User: The target is a ribosomal protein N-acetylase, an acetyltransferase from Halobacteria: MFPERIETERLRLDRISHDTVDVFALHEFYSDGADVDEMFEYWDSSPHETVKETHDYVDEAERSWDEGDGAKYVIRPTDGEDGAGVIAGTTGLYPHWDKRLANLGIILGTRFWGRGYAGERADAILAVAFDRLDLELVVAAHIDGNEKSRKAIETYVDRYDGRYEGRLRNWLPLADTVADVHRYTISRDEYVAATDR

The starting design is an 88-residue minibinder: MEDDERVRAIVAELAERLRERGEGRKSLYSNVEFLAENGPSDPERMRRSLERYIAQYRREAAAEGIDLASDPELEAELARYRERLARR

The predicted pose of the binder on its target:
């Protein structure tokens, strides 16, 4: 169903599992506070205080993968990039099969911001969603006020002539508040037109 | 004794000392225990991980406004074990 490894020009996405990811290295990423606000319709990017939390996160990633509920990857820059081989972030594809759509998600460590990695990984994951999984729509979203995520999402959504759908009030519960979320979509027809498929 | 066996034994001893102090030291106690039970075989990675967990605990305490000097016994224990781990 989901590919275990996805390669792009500058990135390698490896499935999150106990066989492929060192839980101590992943905890280093999640405990240092990956400071990219990302928009998930589906999950939570809170820091992991304990390695046990990261271990449980990997268990859940394996279960979700096996059940088809979501694919989670670590992002590693390839040779030639500053930080090659380091966990630069995590990303995912979260299908809602009954709606024939999937949500995207990404967290990037602050060291890796501003390199175009969010868009580069999005291009590869769109190909999985539309070409491999035969879905009809992909959803990206960001919390209101997150300018870095907004710029990244707008850039790749505009590249596919996708759609800004609006500001969803009270959409995302956070620890001490509730956030508004901005929703963007790319349809299969838009993807096909943009890629001449 | 090999350095990896020595380092692992020292971390395991620290984990036991922290357990004896009781609960409530969320990240530090849990992380040192996890490291003792599941840590990598490379002793330098073990040393580096312990330093990271101590640093993480200190950042968390600072964010909550907790004065580390209010628990001088814990700070003394951490200093003793860090010194033991630094020796080859």
């Amino acid at each position: 169903m989901f590919p275990e490894r996805i390669e792009t020009e500058r990135l390698r996405l490896d499935r999150i599992s106990h066989d492929t990811v060192d839980v101590f290295a992943l905890h280093e990423f999640y405990s240092d506070g990956a400071d990219v606000d990302e928009m998930f319709e589906y999950w939570d990017s809170s820091p992991h205080e304990t390695v046990k939390e990261t271990h449980d996160y990997v268990d859940e990633a394996e279960r979700s993968w096996d059940e088809g509920d979501g694919a989670k990857y670590v992002i590693r820059p390839t040779d030639g990039e500053d930080g090659a081989g380091v966990i630069a972030g995590t990303t995912g594809l979260y299908p809602h099969w009954d709606k024939r759509l999937a949500n995207l998600g990404i967290i990037l460590g602050t060291r890796f911001w501003g390199r175009g990695y969010a868009g580069e990984r999005a291009d590869a994951i769109l190909a999985v969603a539309f070409d491999r999984l035969d879905l009809e729509l992909v959803v990206a979203a960001h919390i209101d006020g997150n300018e870095k995520s907004r710029k990244a999402i707008e850039t790749y959504v505009d590249r596919y002539d996708g759609r800004y759908e609006g500001r969803l009030r009270n959409w995302l519960p956070l620890a001490d508040t509730v956030a508004d979320v901005h929703r963007y979509t790319i349809s299969r027809d838009e993807y096909v037109a943009a890629t001449d498929r | 004794m090999e350095d990896d066996e020595r380092v692992r034994a020292i971390v395991a001893e620290l984990a036991e000392r922290l357990r004896e102090r009781g609960e409530g030291r969320k990240s530090l106690y849990s992380n040192v225990e996890f490291l003792a039970e599941n840590g990598p075989s490379d002793p330098e990675r073990m040393r580096r991980s312990l330093e990271r967990y101590i640093a993480q605990y200190r950042r968390e305490a600072a964010a909550e406004g907790i004065d580390l000097a209010s628990d001088p016994e814990l700070e003394a224990e951490l200093a003793r074990y860090r010194e033991r781990l630094a020796r080859r």

Where do they meet?

Expert: The structures and outcomes here are all computed by prediction, not measured. The binder's second and third helices face a target site made of two helical stretches, including Phe24, His27, Glu28, Val51, Lys52 and His55, and a loop carrying His48, Glu49 and Thr50. Each trial makes substitutions in the baseline, the best binder design so far.

User: Is the interaction likely to be reinforced by leucine in place of Arg48 and histidine in place of Tyr53?

Expert: No, likely undermined severely, with no reliable binding arrangement predicted. The binder's Arg48 has no steady contact, while its Tyr53 rests against the target's Val51. A smaller, more polar ring may suit that hydrophobic spot poorly, but either substitution could be responsible.

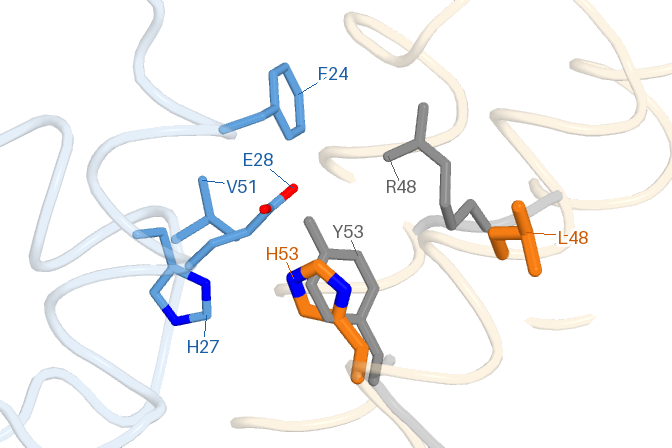
Histidine for Tyr53 and leucine for Arg48, overlaid on the baseline pose near target Phe24 and Val51, with old side chains gray, new ones orange and target residues blue. Here and below, any dashes link polar atoms that lie close in one sampled model; a bond that most other predictions lack is treated as absent in the text.

User: Might glutamine in place of Phe34 be expected to bind more poorly?

Expert: Yes, far poorer binding is expected, and the placement becomes uncertain. The binder's Phe34 nestles among the target's Phe24, Val51, Lys52 and His55. A flexible, polar amide probably cannot replace that broad nonpolar face.

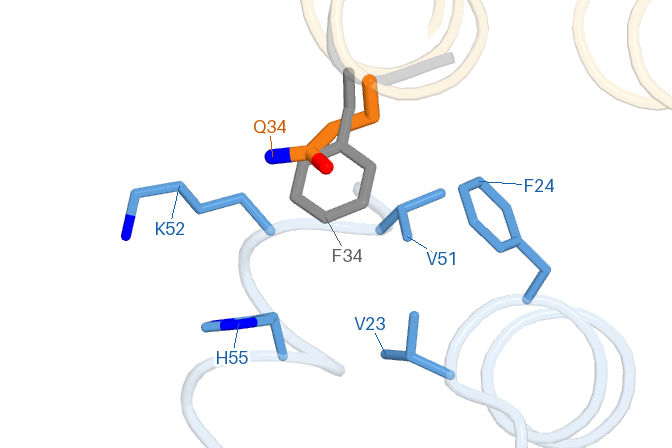
Glutamine for Phe34, overlaid on the baseline pose near target Phe24, Val51, Lys52 and His55.

User: How does predicted affinity change with asparagine in place of both Arg45 and Glu60, and threonine in place of Gln56?

Expert: It falls sharply, leaving no dependable pose. In the baseline, Arg45 forms a salt bridge with target Asp22, Gln56 hydrogen-bonds to the backbone of target Glu49, and Glu60 sits near that same acid. Threonine may be too short to reach the backbone, though this trial cannot isolate it.

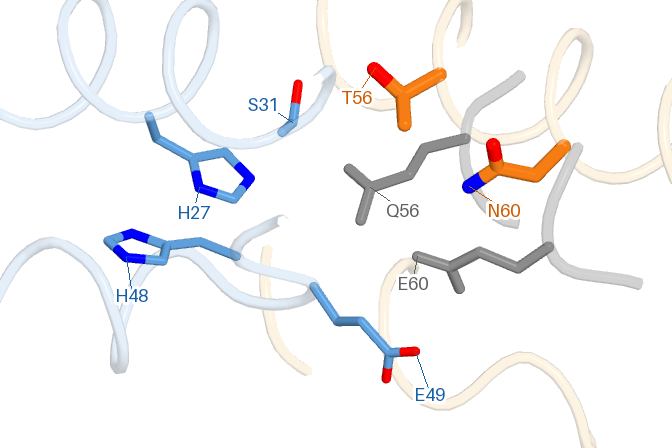
Threonine for Gln56 and asparagine for Glu60, with target His27, His48 and Glu49.

User: Where does aspartate in place of Asn31 land relative to the baseline?

Expert: Far below it in predicted binding, without a trustworthy pose. The binder's Asn31 hydrogen-bonds to the backbone of target Glu49 and Val51 and touches Thr50. Aspartate keeps the shape but cannot donate a hydrogen bond, and it brings negative charge near Glu49. Both may matter.

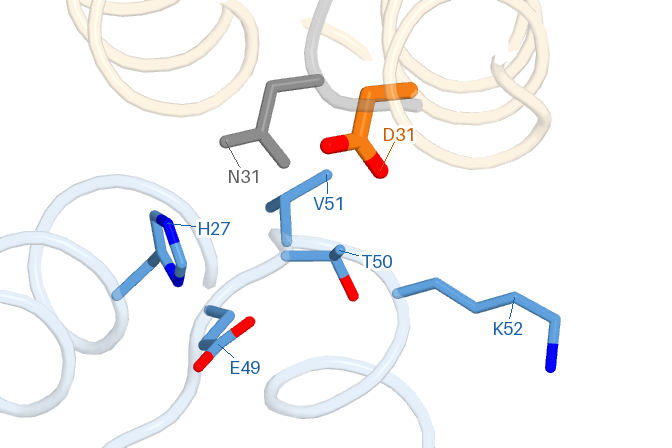
Aspartate for Asn31, with target Glu49, Thr50 and Val51.

User: Evaluate valine in place of Ser49: better binder, worse or equivalent?

Expert: A better binder, by prediction. The binder's Ser49 has no steady contact, whereas valine meets the target's Phe24, plausibly burying more of that ring. The binder's Arg52 also gains a hydrogen bond to the Phe24 backbone, and its Tyr53 reaches target His27. Val49 joins the baseline.

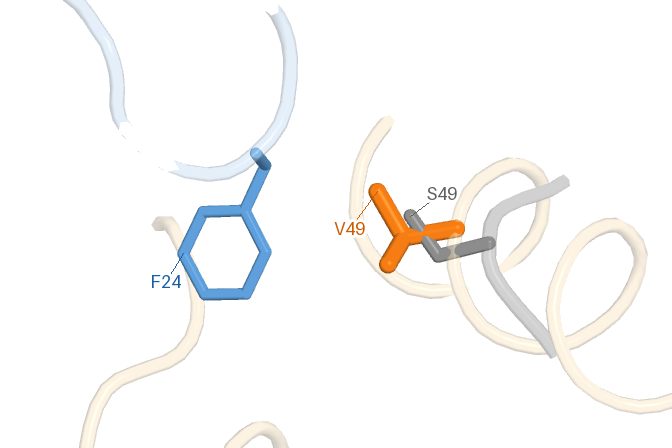
Valine for Ser49, with target Phe24.

User: Will the target be bound less tightly with leucine in place of Phe34, tryptophan in place of Asn38 and phenylalanine in place of Val49?

Expert: Yes, much less tightly, as modelled. Leucine keeps the target's Val51 and Lys52 but loses Val23, Phe24 and His55. Tryptophan lies against target Phe24 and His55, where asparagine only grazed Phe24, and the binder's Phe49 still meets Phe24. Losing the ring at 34 may be the cost, but crowding by the new rings is also possible.

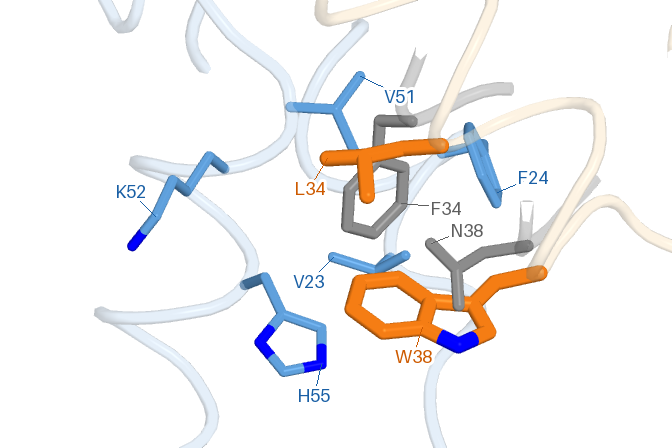
Leucine for Phe34 and tryptophan for Asn38, with target Val23, Phe24 and His55.

User: Is the interaction likely to be reinforced by tryptophan in place of Asn31?

Expert: No, likely undermined badly, with no convincing pose. The bulky indole probably cannot fit where the binder's small amide bonds to the backbone of target Glu49 and Val51.

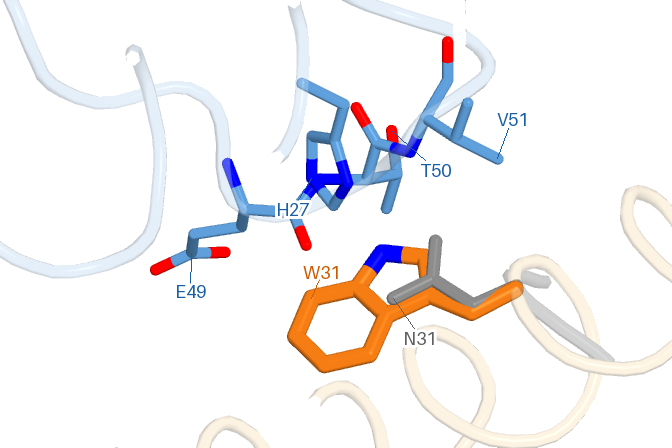
Tryptophan for Asn31, overlaid on the baseline pose near target Glu49, Thr50 and Val51.

User: Might proline in place of Arg25, with phenylalanine in place of Tyr53, be expected to bind more poorly?

Expert: No; it should bind better. Binder position 25, in a loop, makes no steady contact either way. Phe53 keeps tyrosine's contacts with target His27 and Val51 and adds Phe24. Dropping the hydroxyl may suit this nonpolar patch, though proline could contribute by stiffening the loop. Both enter the baseline.

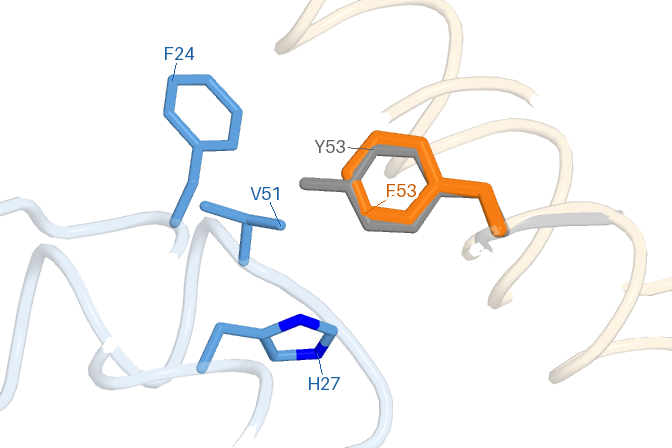
Phenylalanine for Tyr53, with target Phe24, His27 and Val51.

User: What happens to predicted affinity with glutamate in place of Arg52 and aspartate in place of Gln56?

Expert: It falls steeply, and no reliable arrangement emerges. The binder's Arg52 hydrogen-bonds to target His27 and the Phe24 backbone and leans on Glu28, while its Gln56 bonds to the Glu49 backbone. Two new acids near the target's Glu28 and Glu49 are probably repelled, though their shares cannot be separated.

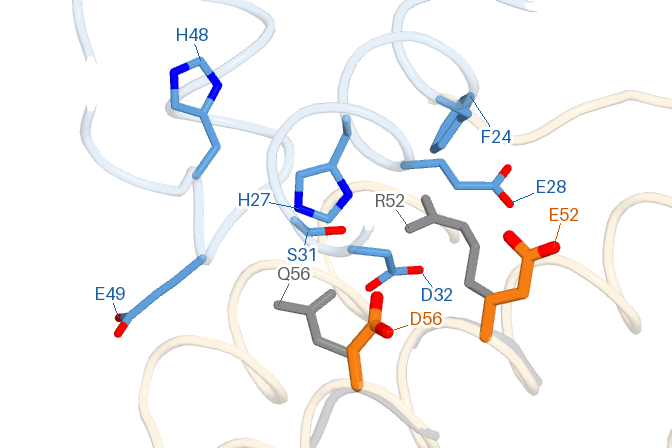
Glutamate for Arg52 and aspartate for Gln56, overlaid on the baseline pose near target Glu28 and Glu49.

User: Where does lysine in place of Arg52 land?

Expert: On par with the baseline in predicted binding, so it is not kept. Lysine gives up arginine's hydrogen bonds but lies along target Glu28 and forms a salt bridge with it, while the binder's Gln56 picks up target His27 and Ser31. These exchanges may cancel.

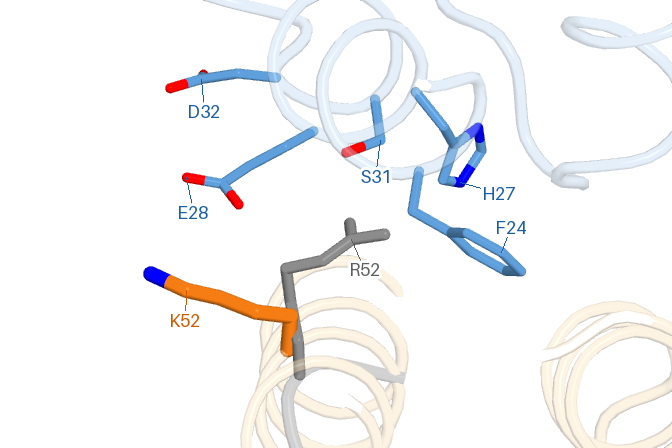
Lysine for Arg52, with target Phe24, His27 and Glu28.

User: Evaluate glutamine in place of Arg45 with proline in place of Ala69.

Expert: Predicted to be equivalent, so the baseline stands. The salt bridge to target Asp22 becomes a hydrogen bond, and binder position 69 has no steady contact before or after. That charge pair appears dispensable.

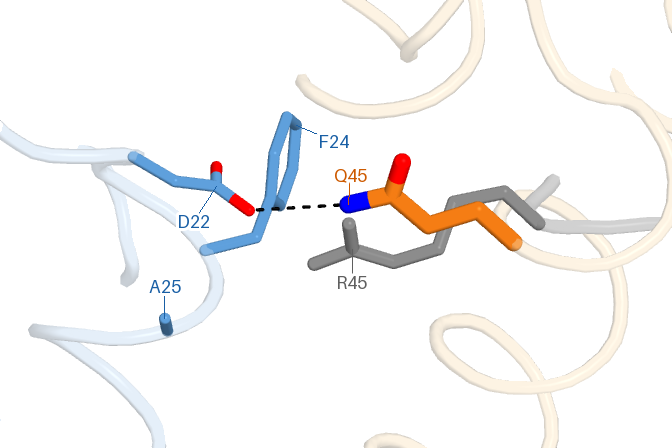
Glutamine for Arg45, with target Asp22.

User: Will the target be bound less tightly with arginine in place of Glu60?

Expert: No, about equally tightly in the prediction, and it is not adopted. Arginine replaces a like-charge encounter with target Glu49 with a salt bridge, and the binder's Ser27 gains a hydrogen bond to Glu49. The contacts look more favorable and do not explain the tie.

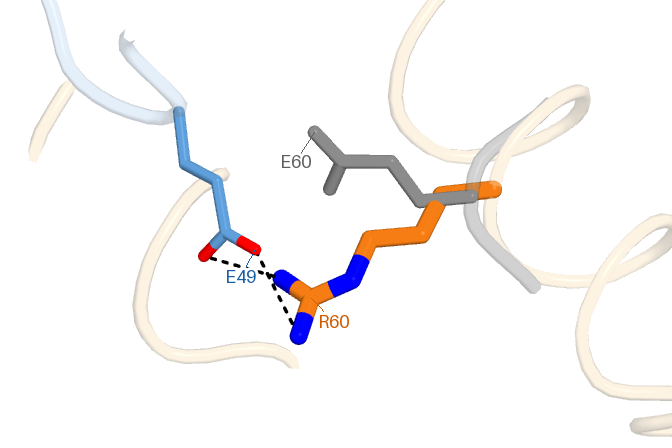
Arginine for Glu60, with target Glu49.

User: Is the interaction likely to be reinforced by aspartate in place of Glu60?

Expert: No, likely left as is, and the baseline stays. The shorter acid has no steady target contact, and the binder's Ser27 again bonds to target Glu49. Charge at binder position 60 seems to matter little.

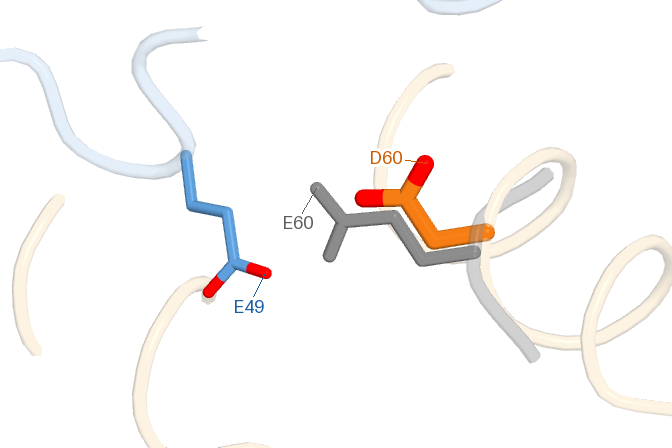
Aspartate for Glu60, with target Glu49.

User: Might serine in place of Asn31 be expected to bind more poorly?

Expert: Yes, much poorer binding is expected, with the pose in doubt. Serine is small and neutral, so bulk and charge cannot explain every loss here. The likely need is asparagine's particular reach and geometry for bonding to the backbone of target Glu49 and Val51.

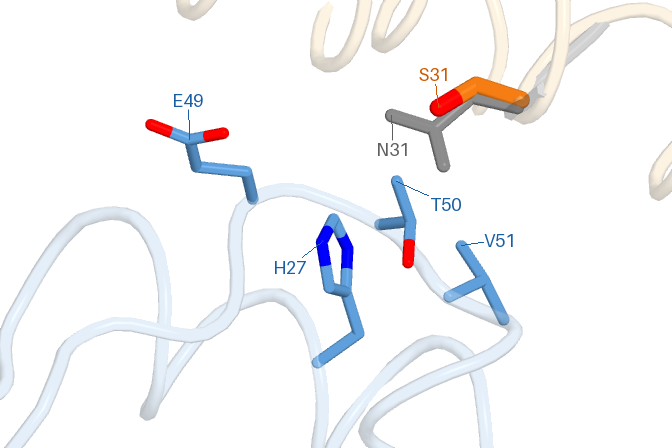
Serine for Asn31, overlaid on the baseline pose near target Glu49, Thr50 and Val51.

User: Describe the change in predicted affinity from alanine in place of Ser27, glutamine in place of Arg45 and methionine in place of Arg52.

Expert: Predicted affinity rises, and all three enter the baseline. Alanine still touches target Glu49, glutamine has no steady contact with Asp22, and methionine lies against Glu28 without arginine's hydrogen bonds. The binder's Gln56 gains target Ser31 and hydrogen bonds to His27 and the His48 backbone. Methionine may leave it room to settle, but no substitution can be credited alone.

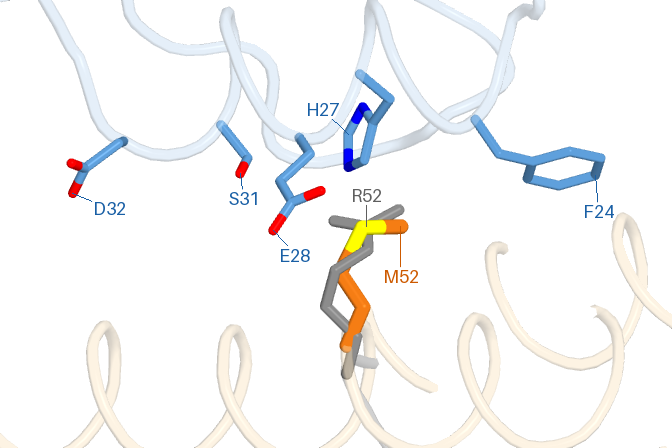
Methionine for Arg52, with target Phe24, His27, Glu28 and Ser31.

User: Where does aspartate in place of Asn31, with threonine in place of Phe34, land?

Expert: Far below the baseline in predicted binding, with no credible placement. It removes both the amide that bonds to the target's backbone and the ring that sits among target Phe24, Val51, Lys52 and His55. Aspartate alone was very costly earlier, so threonine's share is unknown.

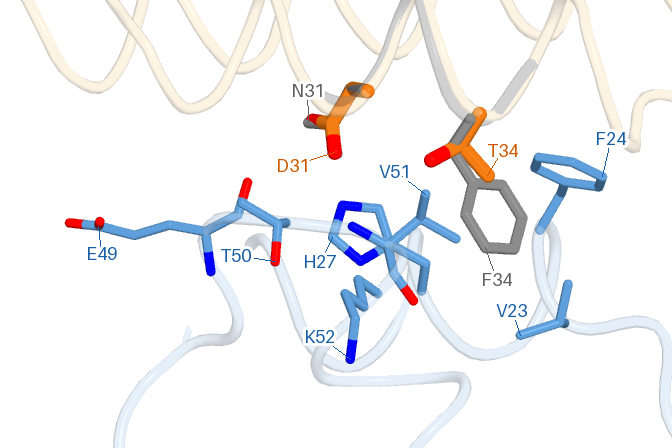
Threonine for Phe34 and aspartate for Asn31, overlaid on the baseline pose near target Phe24, Glu49 and Val51.

User: Which design is best overall?

Expert: The one carrying Pro25, Ala27, Gln45, Val49, Met52 and Phe53. It is predicted to bind far better than the start, with a confidently modelled interface: MEDDERVRAIVAELAERLRERGEGPKALYSNVEFLAENGPSDPEQMRRVLEMFIAQYRREAAAEGIDLASDPELEAELARYRERLARR

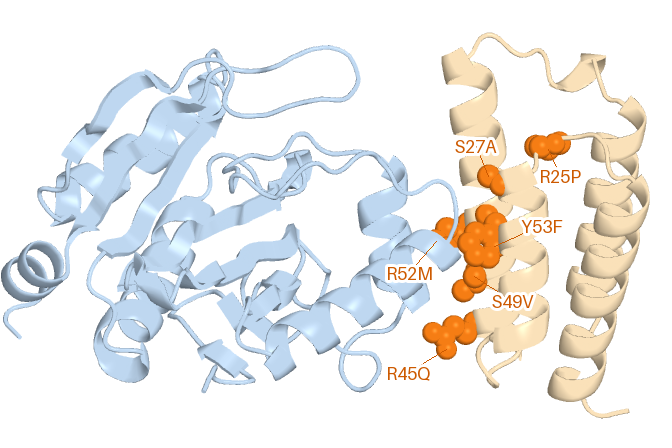
The final complex, with the target pale blue, the binder pale orange and substituted side chains as orange spheres.

User: What does this target want from a binder?

Expert: The predictions favor nonpolar cover for the target's Phe24 and Val51: phenylalanine at binder positions 34 and 53 and valine at 49, with Leu35 and Pro40 alongside. They also favor neutral amides that reach the target's backbone around Glu49: asparagine at binder position 31 and, less certainly, glutamine at 56.

Binder position 52 accepts long neutral or positive side chains against target Glu28, while salt bridges from 45 and 60 bring no evident gain. The predictions argue against replacing Asn31, giving up the ring at 34, or placing acids at 52 and 56 together.